Interviewer: The target is adenylyl-sulfate kinase from Pseudomonadota: MVIWMIGLAGSGKTTVGRALYERMKMKNPATVFLDGDHVREIMGDDLGHTIEDRERNGRRICNLCHYFDSQGIDVVACVLSLFHEQQDWNREHLTEYFEVFIDVPMAVLEERDQKQLYSGARAGQIKNVAGIDIPFTPPKQPNLVIENGAFCDDFSSHVNKVLSAISARRGETS

The starting minibinder is: NNEDDFDYSGLNDEELIERARKDFAEAIKYAEENGIDKIDVLREAFKKAIVNLSPIRTLILAKLLMEIEEEERQ

Predicted structure:
Amino acid sequence: MVIWMIGLAGSGKTTVGRALYERMKMKNPATVFLDGDHVREIMGDDLGHTIEDRERNGRRICNLCHYFDSQGIDVVACVLSLFHEQQDWNREHLTEYFEVFIDVPMAVLEERDQKQLYSGARAGQIKNVAGIDIPFTPPKQPNLVIENGAFCDDFSSHVNKVLSAISARRGETS
Amino acid sequence: NNEDDFDYSGLNDEELIERARKDFAEAIKYAEENGIDKIDVLREAFKKAIVNLSPIRTLILAKLLMEIEEEERQ
């Protein structure tokens, strides 16, 4: 199974994704965590954050997910995921694909302003910021949408929502 | 994504990656010098990295295995 965690910078997708990974790993030792930053660095450190580089990095993540999936390894992938065609490819080629969108209003992301990313982008000091100068369109067919606009210091409720939604889709009893 | 992942655990990742690349290059060299199949060595390391909660080592090993497997198809 591949769980594809989608969200903009500052959405909390990686925090939720890591907590989910830890829970899944306890049941299945053959579980891996993928982070877009790690993939970018490991696969050559040759890609920046232009729309072209984000497309190439997104394809690399899709290919890694397929490689793990083909061996029966479960994956939690934390991805900004700008490209709907890559989400469609995942649905077509992965044995079981579960798509989670961590939805945070842009105004909340800018208020959080993690490492001054959004204020820097608004000032024209930082380029290639998704949701500012690179368009972000929410996924068309998410299996689950998690609203993360409120402050949360315990992500266990979000992780439980993901696990429950997976169980419901599989027709498993609670 | 880089914009989401500016936490302090990322600051040591570069060192972990460099260490893992060196370890696996040495393991490949050792295998080649001793007539051991490098794919078998990397697959065993891959299984260990998954079990031992080593995500960075797992990614590097997946990359190496994918590259070798692609080369063998040509």

Designer: Every structure and outcome here reflects a computed prediction of the interface, not a laboratory measurement.

Interviewer: Would Met66Leu be a step backward for this binder?

Designer: Yes, predicted binding worsens. Met66, in the binder's third helix, rests against target Asn63 and Tyr67. With leucine, the candidate has no reliable placement, so the shorter side chain's particular shape may fit poorly. The starting design remains the parent.

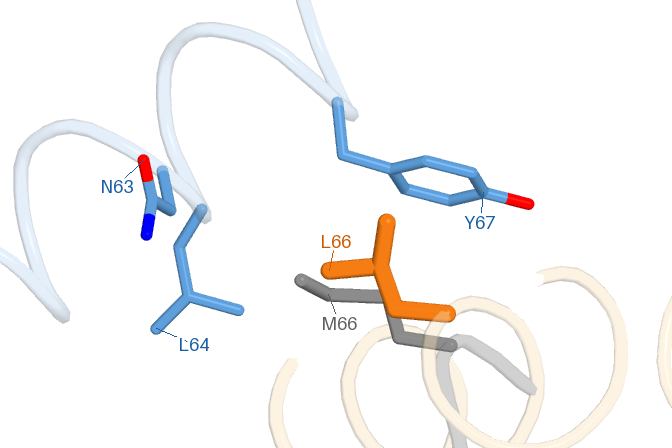
Met66Leu, with the old side chain gray, the new one orange, and target Asn63, Leu64 and Tyr67 blue. Each close-up shows one of several predicted models, with close polar atoms joined by dashes; only those that persist from model to model count as bonds in the text.

Interviewer: Is Phe46Arg with Lys63His an improvement or a regression over the parent?

Designer: A predicted regression, so neither is kept. Binder Phe46, in the second helix, lies against target Phe68 and Ile73, while binder Lys63 meets target Ile42 and Met43. The candidate's position becomes uncertain. Putting a charge against nonpolar residues is plausibly costly, but either mutation could be responsible.

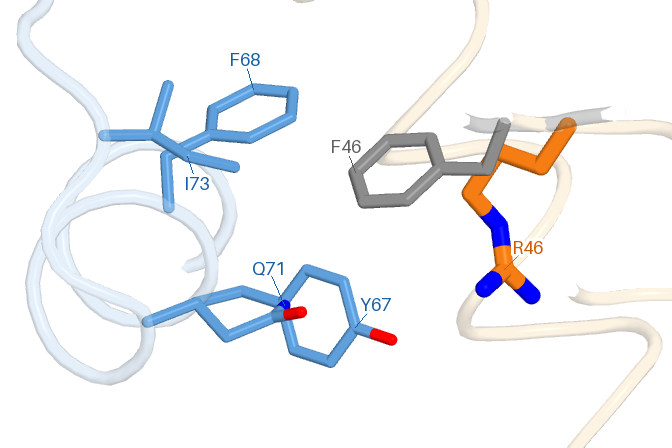
Phe46Arg overlaid on the parent's pose, beside target Tyr67, Phe68, Gln71 and Ile73.

Interviewer: Does Pro55Thr disrupt association with the target?

Designer: No, predicted association is greatly promoted, making this the new parent. Early in the third helix, proline grazes target Tyr21 and Phe33, whereas threonine grazes Phe33 and His38. Binder Leu59 gains contact with target His38, and binder Glu14 no longer sits near the like-charged target Glu41. Threonine restores a backbone NH and adds a hydroxyl, which may help the helix settle.

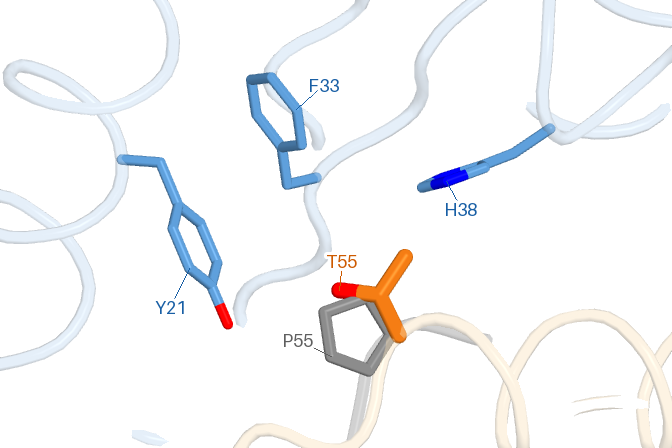
Pro55Thr with target Tyr21, Phe33 and His38.

Interviewer: After Asp7Ser and Glu69Val, does binding go down?

Designer: Yes, predicted binding falls sharply, and both are dropped. Binder Asp7, in a loop, has no lasting target contact, but Glu69 touches and hydrogen-bonds to target Tyr67. No dependable arrangement emerges for the candidate. Valine cannot make that bond, making it the likelier culprit, though the pair leaves this open.

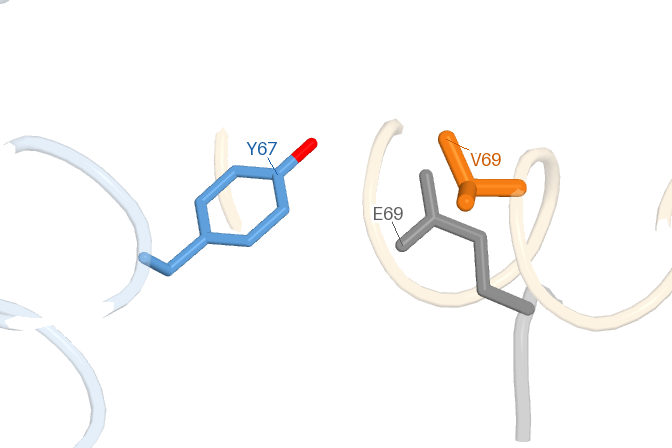
Glu69Val with target Tyr67.

Interviewer: Is binding impaired by Leu59Gln?

Designer: Yes, it is predicted to be impaired. From the third helix, Leu59 contacts target Leu34, His38, Ile42 and Phe68. Glutamine keeps Leu34 and Ile42 and hydrogen-bonds to the target's Phe33 backbone, but the binder shifts, losing hydrogen bonds to target His38 and Lys25 while gaining one to Gln71. The new bonds apparently cannot replace leucine's nonpolar fit, and leucine stays.

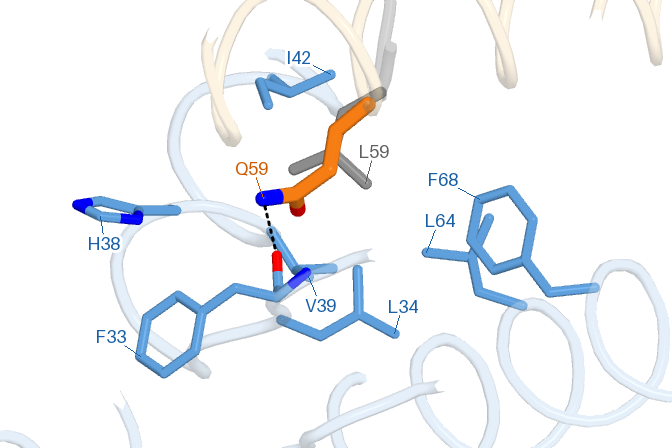
Leu59Gln with target residues including Phe33, Leu34, His38, Ile42 and Phe68.

Interviewer: Would Leu59Glu with Lys63Glu be a step backward?

Designer: Yes, modelled binding worsens greatly, and neither is kept. In the parent, Leu59 occupies that largely hydrophobic patch and Lys63 leans on target Met43. The candidate cannot be placed with confidence. Burying carboxylates there probably costs too much, because they must shed water.

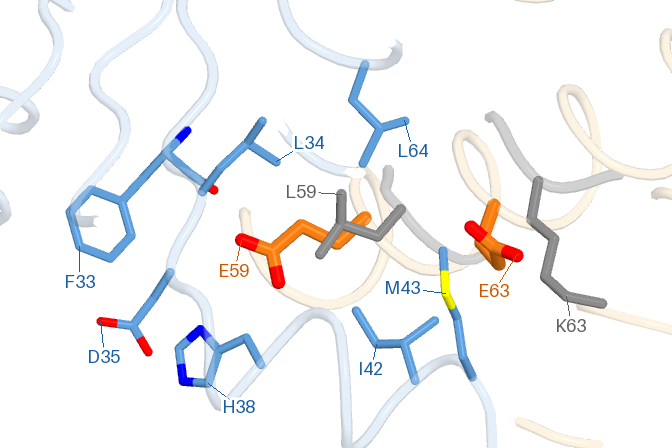
Leu59Glu and Lys63Glu with target residues including Leu34, Asp35, His38, Ile42 and Met43.

Interviewer: Is Lys63Asn alone an improvement or a regression?

Designer: A large predicted regression, so lysine stays. It lies against target Met43, and with asparagine the binder finds no convincing position. Lysine's long carbon chain may offer a nonpolar surface that a short amide lacks.

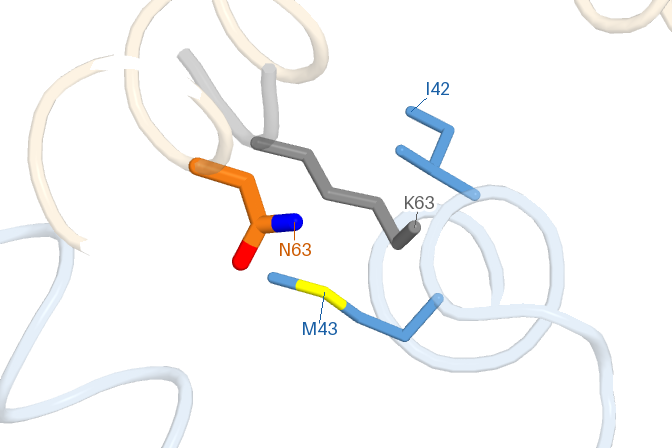
Lys63Asn with target Ile42 and Met43.

Interviewer: Do Ile56Thr and Thr58Val disrupt association?

Designer: No, computed association is promoted, and both enter the parent. In the third helix, Thr56 settles against target Ile42, which isoleucine only brushes. Binder Val58 keeps threonine's contacts with target Val32 and Phe68, where a methyl probably suits better than a hydroxyl. The binder also shifts: its Arg43 and Lys47 engage target Gln71, while its first helix loses contacts with target His38 and Glu41. Neither mutation can be credited alone.

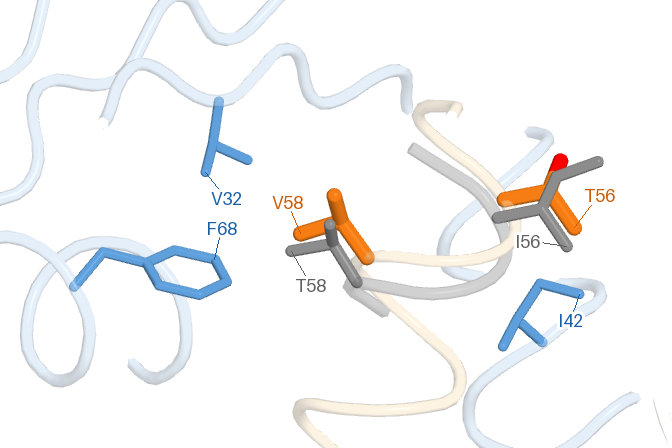
Thr58Val and Ile56Thr with target Val32, Ile42 and Phe68.

Interviewer: After Val58Ser and Leu59Phe, does binding go down?

Designer: Yes, steeply in the prediction, so the parent stands. Serine gives up valine's contacts with target Val32 and Phe68. Phenylalanine reaches those residues and Phe33 but loses His38 and Val39, and binder Val51 loses its backbone hydrogen bond to target Lys25. A larger ring seemingly cannot substitute for two well-fitted aliphatic side chains.

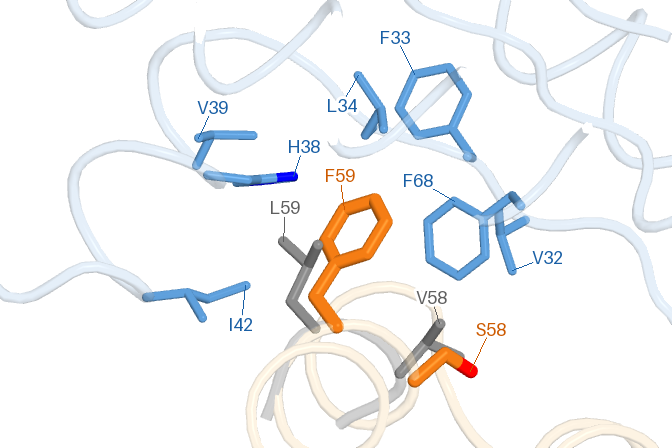
Leu59Phe and Val58Ser with target residues including Val32, Phe33, His38, Val39 and Phe68.

Interviewer: Is binding impaired by Leu65Lys?

Designer: Not at all; predicted binding is enhanced, and lysine is carried forward. Leucine, in the third helix, only skims target Tyr67, whereas lysine hydrogen-bonds to both Tyr67 and Gln71. Its reach and amino group seem suited to this polar rim. Meanwhile, binder Leu59 regains target Phe68, and binder Lys63 loses target Met43.

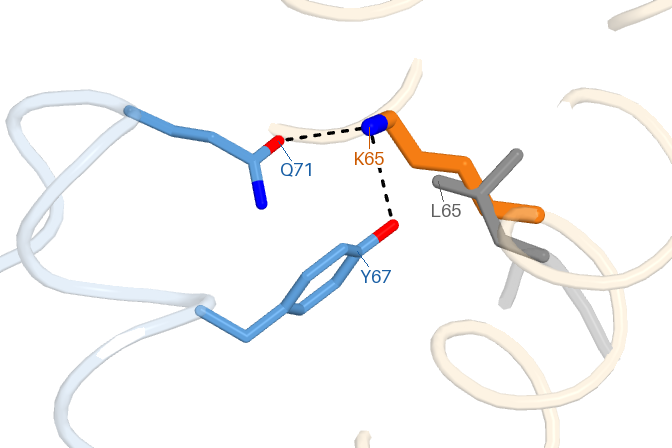
Leu65Lys with target Tyr67 and Gln71.

Interviewer: Would Arg43Tyr be a step backward?

Designer: Yes, expected binding worsens greatly, so arginine stays. From the second helix it rests on target Gln71, and with tyrosine the binder's placement is unreliable. A rigid ring may fit this rim less easily than a flexible, charged chain.

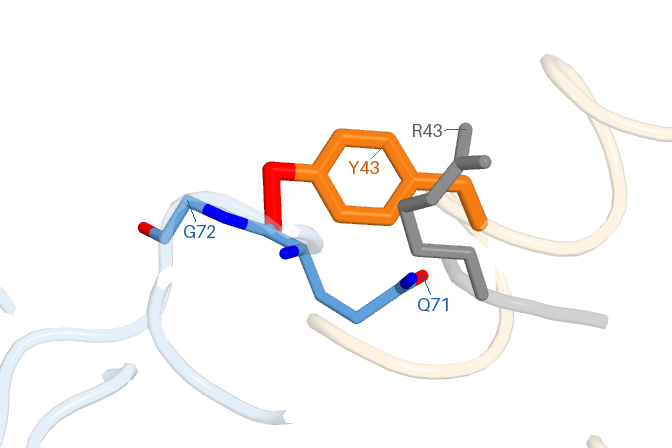
Arg43Tyr with target Gln71 and Gly72.

Interviewer: Is Ala45Val with Arg57Glu an improvement or a regression?

Designer: A predicted improvement, and this becomes the parent. Neither position, in the second and third helices respectively, holds a target contact before or after. Binder Leu59 and Lys63 gain target Met43, while Leu59 loses target Phe68 and binder Lys47 loses target Ala30. The contacts do not clearly explain the gain, which may be indirect.

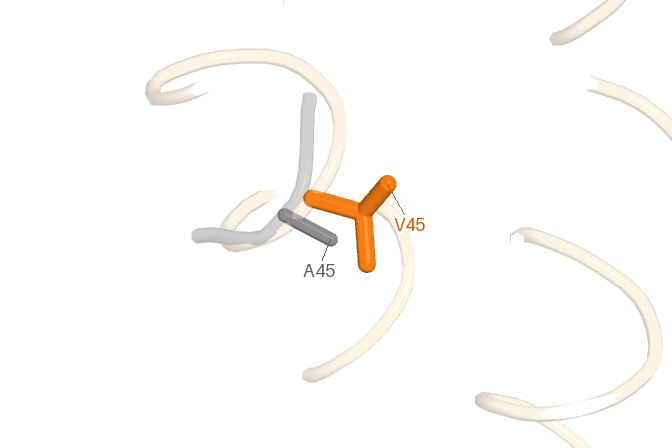
Ala45Val, with no target residue close enough to be drawn.

Interviewer: Do Ile60Leu and Lys63Thr disrupt association?

Designer: Yes, modelled association weakens, and both are dropped. Leucine loses isoleucine's faint touch on target Ile42, and threonine loses lysine's contact with Met43. Binder Leu59 also trades target His38 and Met43 for Phe68, and binder Lys47 loses its hydrogen bond to target Gln71. This fits a need for length at position 63, although Ile60Leu may contribute.

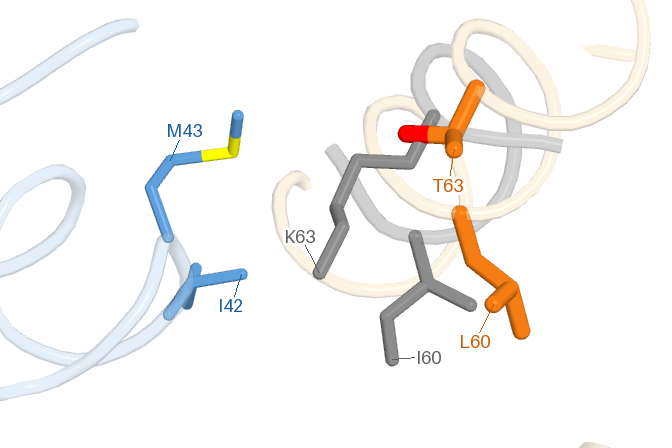
Lys63Thr and Ile60Leu with target Ile42 and Met43.

Interviewer: After Phe46Ala, does binding go down?

Designer: Yes, predicted binding drops a long way. The parent's ring spans target Phe68, Gln71 and Ile73, and with alanine no trustworthy complex emerges. A lone methyl presumably leaves that surface uncovered, suggesting that Phe46 is an anchor. It stays.

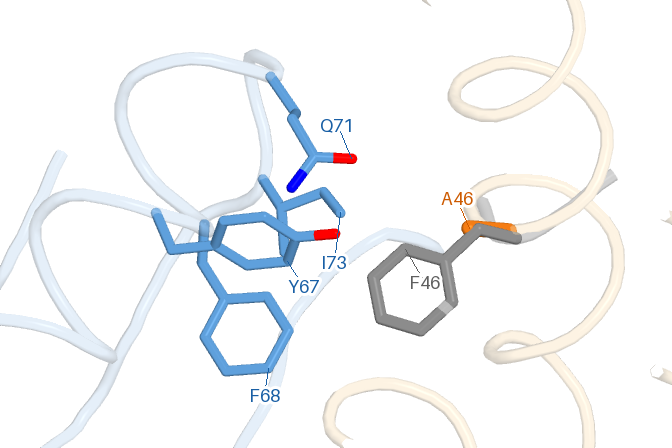
Phe46Ala with target Tyr67, Phe68, Gln71 and Ile73.

Interviewer: Is binding impaired by Val51Asp?

Designer: Yes, severely in the prediction, so valine is retained. Late in the second helix, it touches target Pro29 while its backbone hydrogen-bonds to target Lys25. Aspartate leaves the binder's position unresolved. Despite the nearby lysine, a charge probably sits poorly against proline's nonpolar ring.

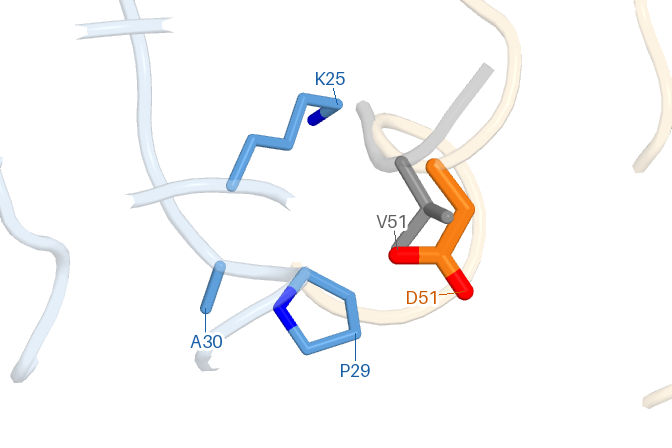
Val51Asp with target Lys25, Pro29 and Ala30.

Interviewer: Would Met66Ile be a step backward?

Designer: No, in predicted binding it is more like standing still, and the parent keeps methionine. Isoleucine preserves the contact with target Tyr67, though binder Leu59 loses target Leu64. Since leucine fares worse here in the starting design, hydrophobicity alone is no explanation; the branching or the changed parent may matter.

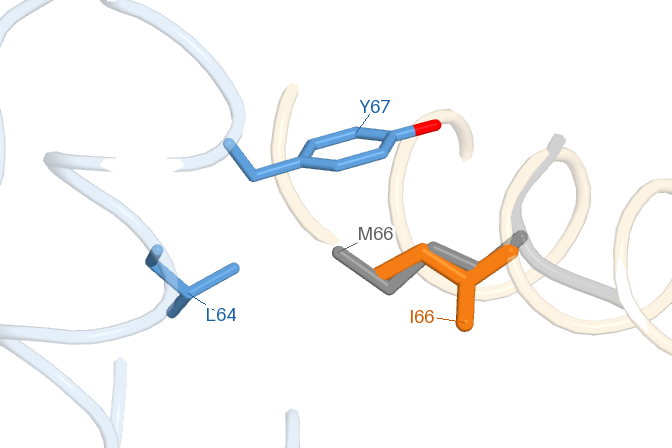
Met66Ile with target Leu64 and Tyr67.

Interviewer: Is Thr56Val with Glu69Gln an improvement or a regression?

Designer: A computed regression, so neither is adopted. Valine keeps target Ile42 and adds His38, but glutamine loses glutamate's hydrogen bond to target Tyr67 and hardly touches it. A carboxylate may be the better partner for that hydroxyl, although Glu69 is never changed alone.

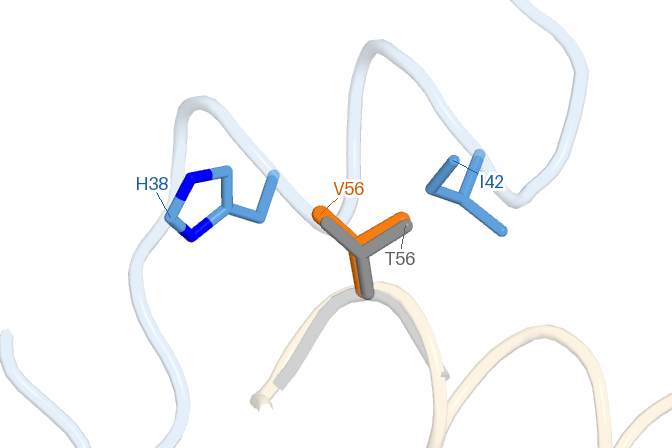
Thr56Val with target His38 and Ile42.

Interviewer: Does Val58Phe disrupt association?

Designer: Yes, predicted association is heavily disrupted, and valine stays. The ring keeps target Val32 and Phe68 and adds Leu34, and binder Ile60 gains target Ile42. However, binder Leu59 loses target Met43 and Leu64. The extra bulk may keep that neighbouring leucine from seating fully.

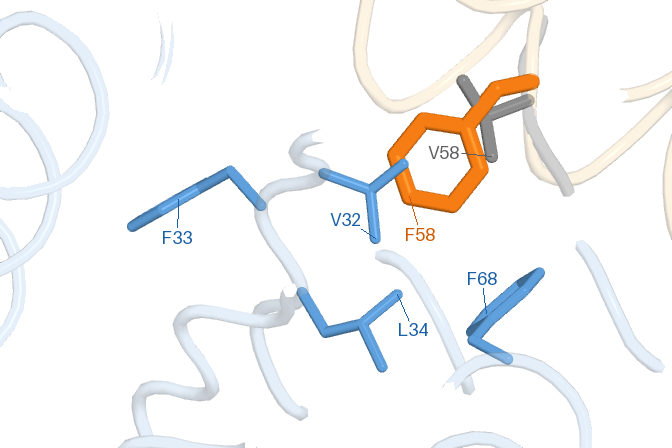
Val58Phe with target Val32, Phe33, Leu34 and Phe68.

Interviewer: Which design is best overall?

Designer: The one carrying Ala45Val, Pro55Thr, Ile56Thr, Arg57Glu, Thr58Val and Leu65Lys. It has a confidently modelled interface and is predicted to bind far better than the start: NNEDDFDYSGLNDEELIERARKDFAEAIKYAEENGIDKIDVLREVFKKAIVNLSTTEVLILAKLKMEIEEEERQ

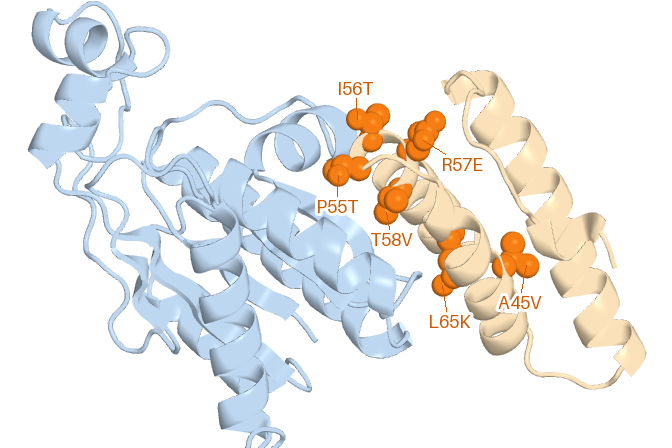
The final complex, with the target pale blue, the binder pale orange, and side chains that differ from the start as orange spheres.

Interviewer: What does this target want from a binder?

Designer: The predictions favor a hydrophobic centre supplied by the binder's second and third helices. That means a large ring at position 46 against target Phe68 and Ile73, a compact valine at 58 against target Val32 and Phe68, and leucine at 59 among target Leu34, His38, Val39, Ile42, Met43 and Leu64. Nonpolar Ile50 and Val51 on the binder cover target Ile73 and Pro29, and methionine or isoleucine at 66 meets target Tyr67.

Around that centre, they favor threonines at binder positions 55 and 56, the first hydrogen-bonding to the target's Phe33 backbone in the final design and the second touching target Ile42. Long, charged side chains suit the rim: binder Arg43, Lys47 and Lys65 engage target Gln71, binder Lys65 and Glu69 bond to target Tyr67, and binder Lys63 reaches target Met43.

They disfavor polar or charged replacements on the nonpolar patches, shorter side chains at binder positions 46 and 63, and aromatic rings at 43 and 58.